Scientist: The target is protein GrpE from Actinomycetes, with this sequence: MTQSEEQPHVVVNDRRRIDPETGEVRPPAAEDAPAPASDTAEAEEGGRHAAPEAEVVDAEIDPGPGEPGGDQAAELKAQLDERTADLQRLTAEYANYRKRVERDRELVVNTAKANVAGELLGVLDDIERAGAHGDLTGAFKAVADKLVGALSGTGLEPFGHEGEAFDPSVHEAVQHGTSPDVTGPTVTAVLRRGYRFGERVLRPALVAVTDYEPAAEAASEQQQQD

The starting minibinder is: MSIREILERLLRRFPRMQEKFEEYIEKAPPEYRDFLEDVAIEMLDSIKEPIIEFREEFLEEERRERRRRRRHRHRRRRR

Backbone model:
């Protein structure tokens, strides 16, 4: 809970890189030199790696045909290819992980904002209703504009307007009709505005939907309904 | 509805908004809690402050209007 508990130093823990996990680790002072680095010291020759067994090669370099040199080079190439593929796979996995973390963070923020702004949706509905009746004037309009502007600045977006294609994930149909004049289910009236923060829908729009029905078929359906 | 009633009704919603945020923070993963606290403060302040400022300006203008009316009455009585 408390960031405060984490010690003011703050962030060293951040660096824990998130530590891969429990953050324990570190031996050495280093910070994260996972690159241990480390002791390369001894490897001071970083080149040490470069050198390690290299030496051996000289002897088997390549004896004639079918010789070990060719086989050894092929094996080293295969190992190199395998490591390269491993690195590529890890890089892709890390990129996917980072994208998922970013998306999760956005979702957490937008869900929190939705919980807060939900208390004001009734006020926004009252403002919209007052506007439709010509009552949004004077000091009331000034307050409404300040409120709407502040909410928009936090990322709140209205949606659900006439003419939109009906989408049951964000629209709630409370009236249905049919017409040959639409090409598919279409929002033809908005009874209550929907609101969202990014992908997080605070509430759906309540709408009237008109579905396509050819005039000949509509006449047949009308007779059947009556 | 008078503007004063609208402002009071609006300002009364902020404690509930804060409670909702706190409930969500308690359920959120721990690594997000400090961050979400900052988001809550920023969001609530950004919505609340303009409304409070408007209310104070509105109340101050009402006081000026009352002083004007008293001075106007005073002049009439002196006729």
């Amino acid at each position: 809970m408390t960031q405060s508990e984490e010690q003011p130093h703050v962030v060293v823990n951040d660096r824990r890189r998130i530590d891969p996990e429990t953050g324990e680790v570190r031996p050495p002072a280093a910070e994260d030199a996972p690159a241990p680095a480390s002791d390369t010291a001894e490897a001071e020759e970083g080149g040490r790696h470069a050198a390690p067994e290299a030496e051996v090669v000289d002897a088997e370099i390549d004896p004639g045909p079918g010789e070990p040199g060719g086989d050894q080079a092929a094996e080293l190439k295969a190992q190199l290819d395998e490591r390269t593929a491993d690195l590529q796979r890890l890089t892709a996995e890390y990129a996917n992980y980072r994208k998922r973390v970013e998306r999760d963070r956005e979702l957490v923020v937008n869900t929190a904002k939705a919980n807060v702004a939900g208390e004001l949706l009734g006020v926004l509905d009252d403002i919209e209703r007052a506007g439709a009746h010509g009552d949004l004037t004077g000091a009331f309009k000034a307050v409404a504009d300040k409120l709407v502007g502040a909410l928009s600045g936090t990322g709140l977006e209205p949606f659900g307007h006439e003419g939109e294609a009906f989408d049951p994930s964000v629209h709630e149909a409370v009236q249905h009709g049919t017409s040959p004049d639409v090409t598919g289910p279409t929002v033809t009236a908005v009874l209550r505005r929907g609101y969202r923060f990014g992908e997080r829908v605070l509430r759906p729009a309540l709408v009237a939907v008109t579905d396509y029905e050819p005039a000949a078929e509509a006449a047949s359906e009308q007779q059947q309904q009556d | 509805m008078s503007i004063r009633e609208i402002l009071e009704r609006l300002l009364r919603r902020f404690p509930r908004m804060q409670e909702k945020f706190e409930e969500y923070i308690e359920k959120a993963p721990p690594e997000y809690r400090d961050f979400l606290e900052d988001v809550a403060i920023e969001m609530l302040d950004s919505i609340k402050e303009p409304i409070i400022e408007f209310r104070e300006e509105f109340l101050e203008e009402e006081r000026r209007e009352r002083r004007r009316r008293r001075r106007h009455r005073h002049r009439r009585r002196r006729r």

All structures and binding outcomes discussed here are computed, not measured.

The first replacement is Met17Glu, in the binder's first helix, where methionine lies against the target's Val116, Glu119 and Leu120. What is the net effect on binding?

Colleague: A large predicted loss, so the starting design remains the baseline. The variant has no reliable bound pose, so its contacts can't be read. Glutamate probably brings a negative charge into a greasy patch, right beside the target's own negative Glu119.

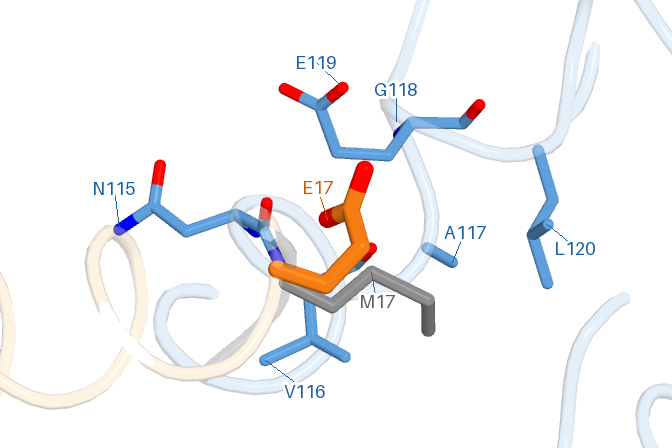
Met17Glu is overlaid on the earlier design's pose near the target's Val116, Glu119 and Leu120, with the old side chain gray, the new one orange and target residues blue. Each close-up shows one of several predicted models, with close polar atoms joined by dashes; a bond that most other predictions lack is treated as absent in the text.

Scientist: Asp34, in the binder's second helix, has no consistent contact with the target. What's Asp34Ser likely to do to binding?

Colleague: Likely nothing, and the baseline stays. Serine finds no lasting partner either, so this position presumably has little bearing on the interface.

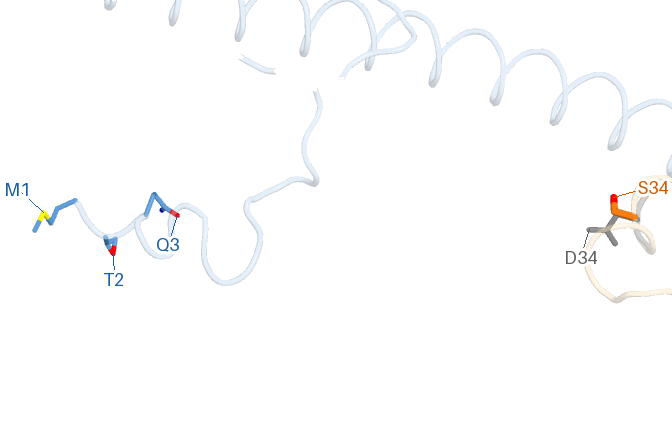
Asp34Ser is shown with the target's Met1, Thr2 and Gln3.

Scientist: Tyr24, in the first helix, rests on the target's Thr111, Ala112 and Asn115. True or false: the Tyr24Asp variant binds less tightly than the baseline.

Colleague: False; predicted binding is roughly equal, so we keep tyrosine. Aspartate still touches Ala112 and hydrogen bonds to Asn115, while contacts elsewhere come and go. The site seems exposed enough to accept a charge.

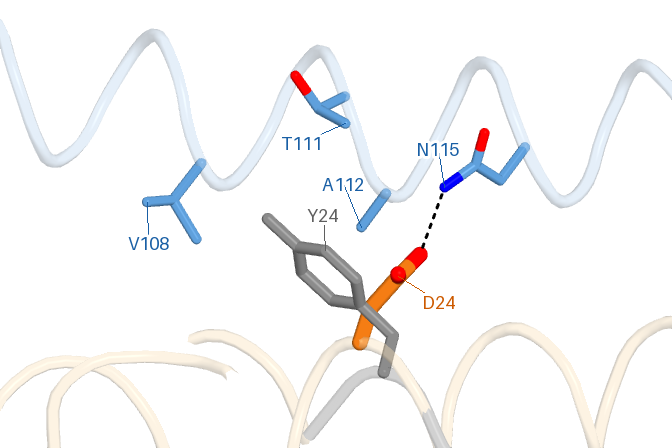
Tyr24Asp is shown beside the target's Thr111, Ala112 and Asn115.

Scientist: Ile3, near the start of the first helix, touches the target's Ala139 and Phe140. What is the net effect of Ile3Tyr?

Colleague: A predicted gain, and this design becomes the baseline. Tyrosine touches Phe140 but not Ala139. The binder's Met1 and Ile6 now reach the target's Asp126, and Ile6 also meets Ile127, while the binder's Leu7 and Arg13 give up some nonpolar contact. Pairing two aromatic rings may help, though so may the resettling of the helix.

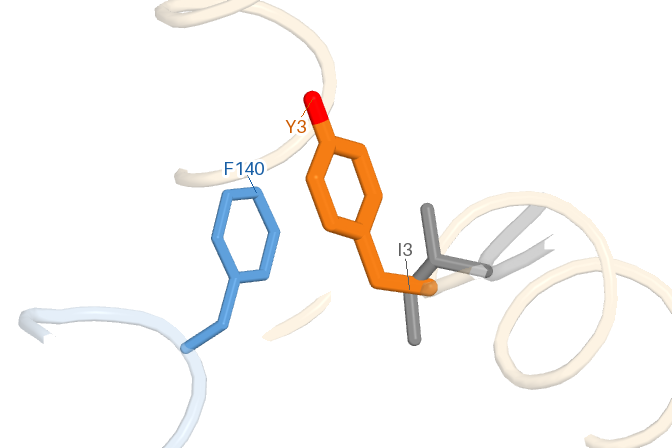
Ile3Tyr is shown at the target's Phe140, with the old binder overlaid on the new pose.

Scientist: Phe21, also in the first helix, covers the target's Ala112 and Val116. What's Phe21Leu likely to do?

Colleague: Likely diminish binding, so phenylalanine stays. Leucine touches the same residues, which leaves the loss unexplained by contacts alone. A broad, flat ring may cover these small side chains better than leucine can.

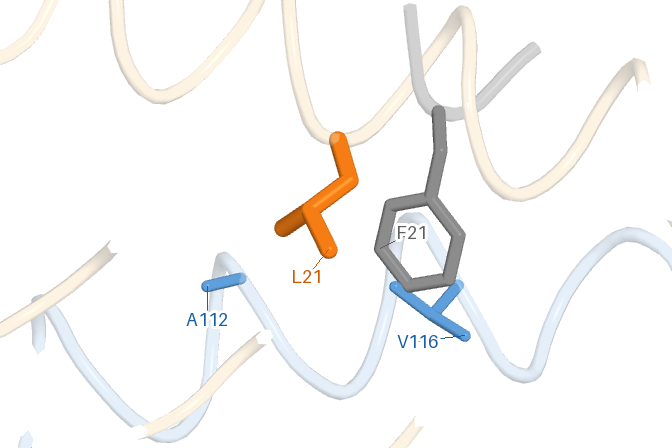
Phe21Leu is shown against the target's Ala112 and Val116.

Scientist: Tyr32, in the second helix, leans on the target's Val108. True or false: Tyr32Arg weakens binding.

Colleague: False; the prediction is about level, and the baseline holds. Arginine still reaches Val108, although the binder's Leu36 loses that contact and its Tyr24 leaves the target's Thr111. Arginine's hydrocarbon stem can probably stand in for the ring at this edge of the interface.

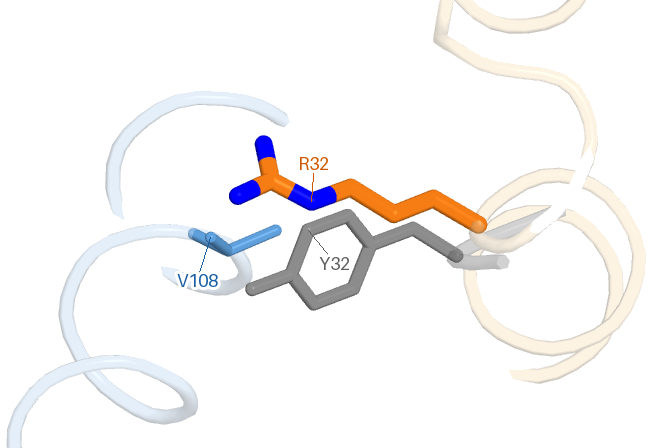
Tyr32Arg is shown next to the target's Val108.

Scientist: Met1, at the binder's loose tip, touches the target's Asp126 and makes a backbone hydrogen bond to Asp135. What is the net effect of Met1Val?

Colleague: No net effect is predicted, so it isn't carried forward. Valine touches Asp126 and Arg129 of the target but lacks the bond to Asp135. A flexible chain end can probably swap partners at little cost.

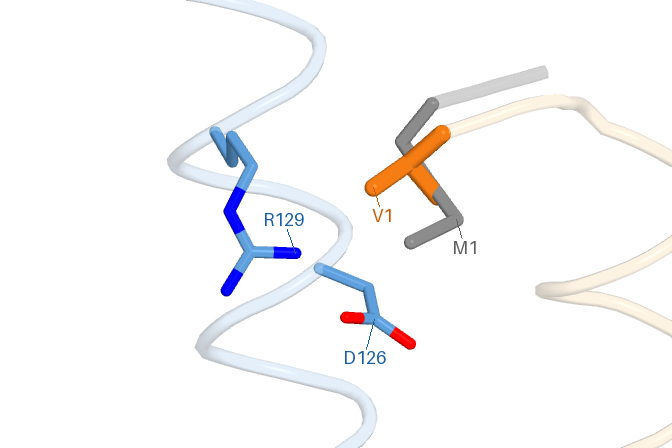
Met1Val is shown with the target's Asp126 and Arg129.

Scientist: In the baseline, Phe54 of the second helix sits against the target's Phe140, Val143 and Ala144. What's Phe54Trp likely to do?

Colleague: Likely enhance binding, and this design is the new baseline, with both Tyr3 and Trp54. Tryptophan keeps those partners and extends to the target's Ile127. Its larger ring system seems to fill hydrophobic space that phenylalanine leaves open.

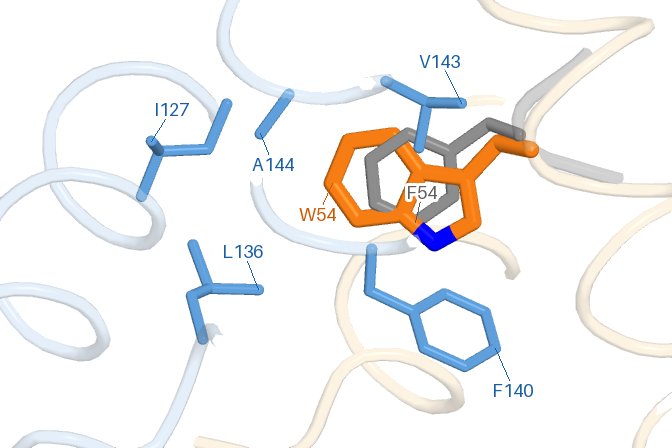
Phe54Trp is shown among the target's Ile127, Leu136, Phe140, Val143 and Ala144.

Scientist: Leu10, in the first helix, spans the target's Val123 and Leu147. True or false: the Leu10Met variant binds less tightly.

Colleague: True, it is predicted to bind less tightly, and leucine stays. Methionine keeps Val123 but loses Leu147. Both side chains are hydrophobic, so shape is the likely issue: leucine's fork can touch both sides where an unbranched chain does not.

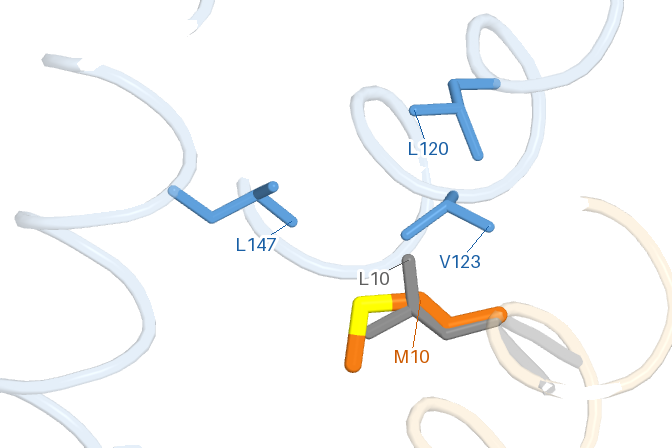
Leu10Met is shown near the target's Leu120, Val123 and Leu147.

Scientist: Back to the binder's Tyr32, which in this baseline touches the target's Arg105 and Val108. What is the net effect of Tyr32Phe?

Colleague: Essentially none in the prediction, so the baseline is unchanged. Phenylalanine keeps both partners and adds the target's Asp104. The hydroxyl seems dispensable, and since arginine is tolerated too, some nonpolar surface against Val108 may be enough.

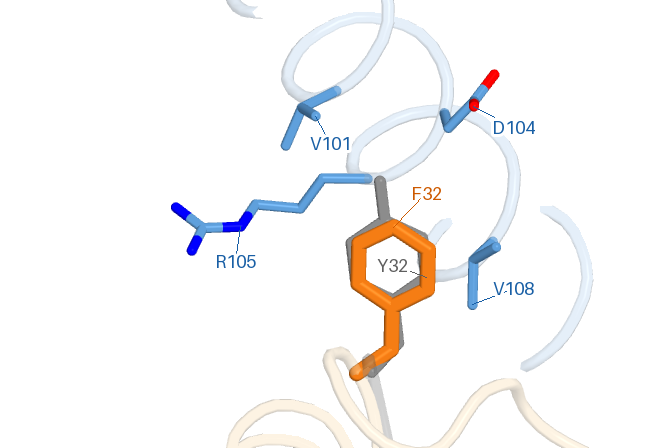
Tyr32Phe is shown with the target's Asp104, Arg105 and Val108.

Scientist: The binder's Tyr24 now lies on the target's Thr111 and Ala112. What's Tyr24Ile likely to do?

Colleague: Likely nothing, so tyrosine remains. Isoleucine touches only Ala112, and far away the binder's Tyr3 picks up the target's Asp135 and Leu136. With aromatic, acidic and aliphatic residues all accepted, position 24 appears undemanding.

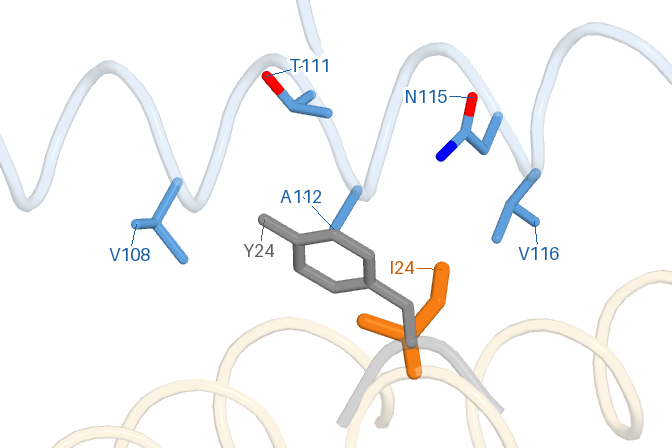
Tyr24Ile is shown near the target's Thr111, Ala112 and Asn115.

Scientist: The binder's Met1 now touches only the target's Asp126. True or false: Met1Ala loosens binding.

Colleague: False; computed binding is much the same, and we keep methionine. Even alanine reaches Asp126. Taken with the valine result, that suggests side-chain size matters little at this tip.

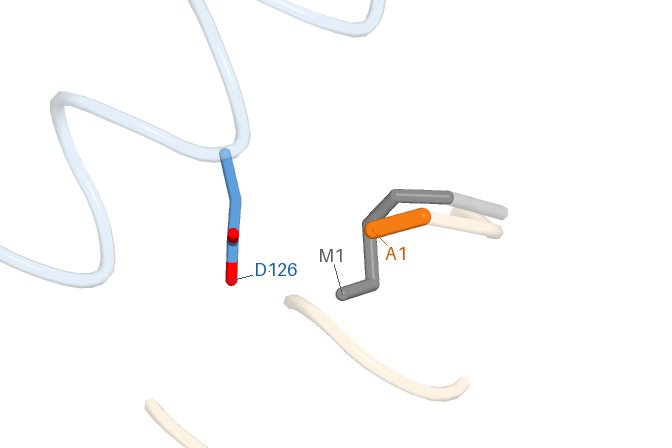
Met1Ala is shown beside the target's Asp126.

Scientist: Arg13, in the first helix, forms a salt bridge with the target's Glu119. What is the net effect of Arg13Asn?

Colleague: No net change is expected, and the baseline stands. Asparagine hydrogen bonds to the backbone of Glu119 instead, and the binder's Tyr3 gains backbone hydrogen bonds to the target's Asp135 and Thr137. The binder's Arg16 and Lys20 also pair with Glu119 in the baseline, which may make this charge expendable.

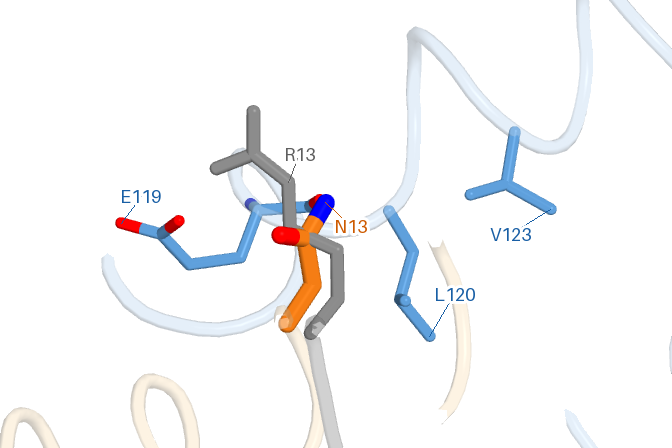
Arg13Asn is shown with the target's Glu119, Leu120 and Val123.

Scientist: Phe35, in the second helix, contacts the target's Arg105 and Val109. What's Phe35Met likely to do?

Colleague: Likely very little, so it isn't adopted. Methionine holds Val109 and lets go of Arg105, with some reshuffling around the binder's Tyr3 and Ile6. A flexible hydrophobic chain apparently serves here as well as a ring.

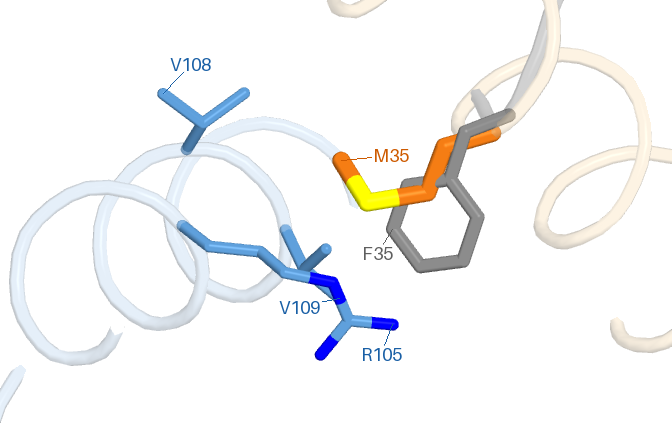
Phe35Met is shown near the target's Arg105, Val108 and Val109.

Scientist: Pro50, within the second helix, sits against the target's Lys146 and Leu147. True or false: the Pro50Met variant binds less tightly.

Colleague: True, and the predicted loss is large, so proline stays. Methionine touches the same residues, but the binder's Leu10 loses the target's Leu147. The longer side chain may crowd Leu10 out, or proline may bend the helix in a way that suits the target. The contacts can't distinguish these explanations.

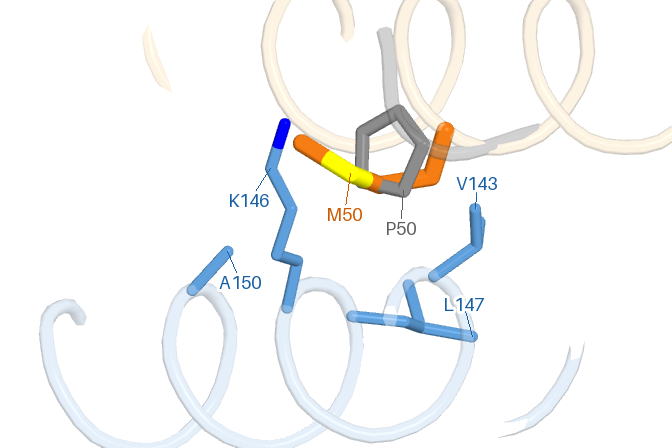
Pro50Met is shown with the target's Val143, Lys146, Leu147 and Ala150.

Scientist: Ile6, in the first helix, touches the target's Asp126 and Ile127. What is the net effect of Ile6Phe?

Colleague: The prediction shows no net effect, and isoleucine is retained. The ring reaches the target's Val123, Ile127, Phe140, Val143 and Ala144, but the pose shifts. The binder's Leu10 leaves Val123, and its Pro50 leaves the target's Lys146 and Leu147. What the ring gains is probably offset by what it displaces.

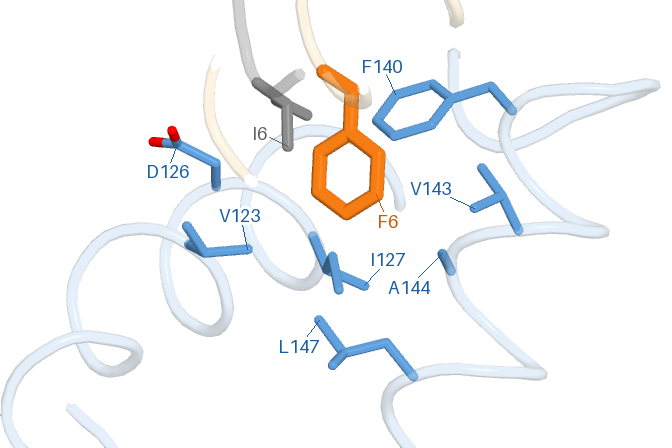
Ile6Phe is shown among the target's Val123, Ile127, Phe140, Val143 and Ala144.

Scientist: Glu61, further along the second helix, touches the target's Phe140. What's Glu61Tyr likely to do?

Colleague: Likely nothing, which leaves the baseline in place. Tyrosine meets Phe140 too, and the binder's Tyr3 gains the target's Asp135 and Leu136. With Tyr3 and Trp54 already against Phe140, another ring may have little left to cover.

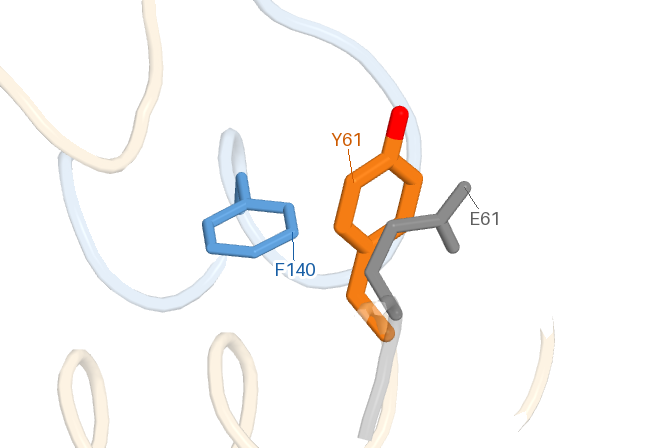
Glu61Tyr is shown next to the target's Phe140.

Scientist: Arg9, in the first helix, makes a salt bridge with the target's Asp126. True or false: Arg9Tyr weakens binding.

Colleague: True, by a wide margin in the prediction, so arginine stays. Tyrosine turns to the target's Val123 and hydrogen bonds to the backbone of Glu119. The salt bridge is gone, the binder's Ile6 also leaves Asp126, and its Glu57 leaves the target's Phe140. Unlike Glu119, Asp126 has no other positive partner on the binder, which may explain why this arginine matters more than Arg13.

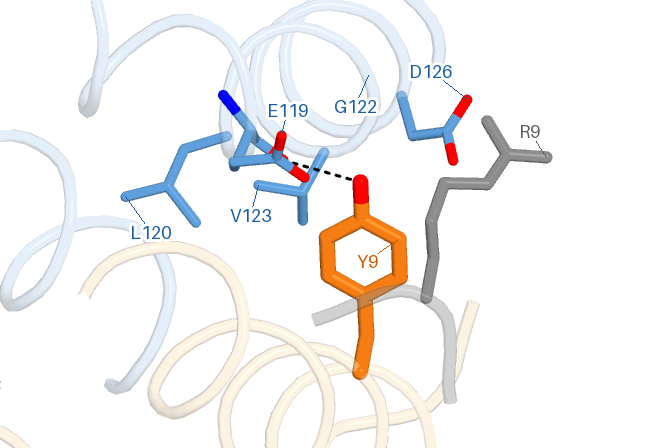
Arg9Tyr is shown with the target's Glu119, Val123 and Asp126.

Scientist: Which design comes out best overall?

Colleague: The one carrying Ile3Tyr and Phe54Trp. It is predicted to bind far better than the starting design, with a confidently modelled interface. Its sequence is: MSYREILERLLRRFPRMQEKFEEYIEKAPPEYRDFLEDVAIEMLDSIKEPIIEWREEFLEEERRERRRRRRHRHRRRRR

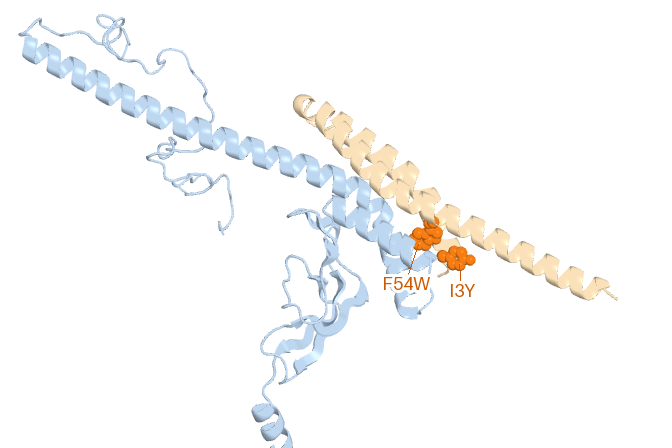
The whole final complex shows the target in pale blue, the binder in pale orange, and the Ile3Tyr and Phe54Trp side chains as orange spheres.

Scientist: So what does this target want from a binder?

Colleague: The predictions favor two helices covering its hydrophobic helical surface, with positive charges facing the acidic residues alongside. They favor tyrosine at binder position 3, against the target's Phe140, and tryptophan at 54, reaching Ile127, Phe140, Val143 and Ala144.

They also favor keeping the binder's branched Leu10 between the target's Val123 and Leu147, its nonpolar Met17 on Val116 and Leu120, its aromatic Phe21 over Ala112 and Val116, and its compact Pro50 by Lys146 and Leu147. The binder's Arg9 supplies the charge that seems to matter most, opposite the target's Asp126.

Binder positions 1, 13, 24, 32, 34, 35 and 61 tolerate the replacements tried without a predicted gain, and extra bulk at 6 only trades contacts. The things to avoid are an acid at 17, a smaller aliphatic residue at 21, a long unbranched chain at 10 or 50, and giving up the charge at 9 for a ring.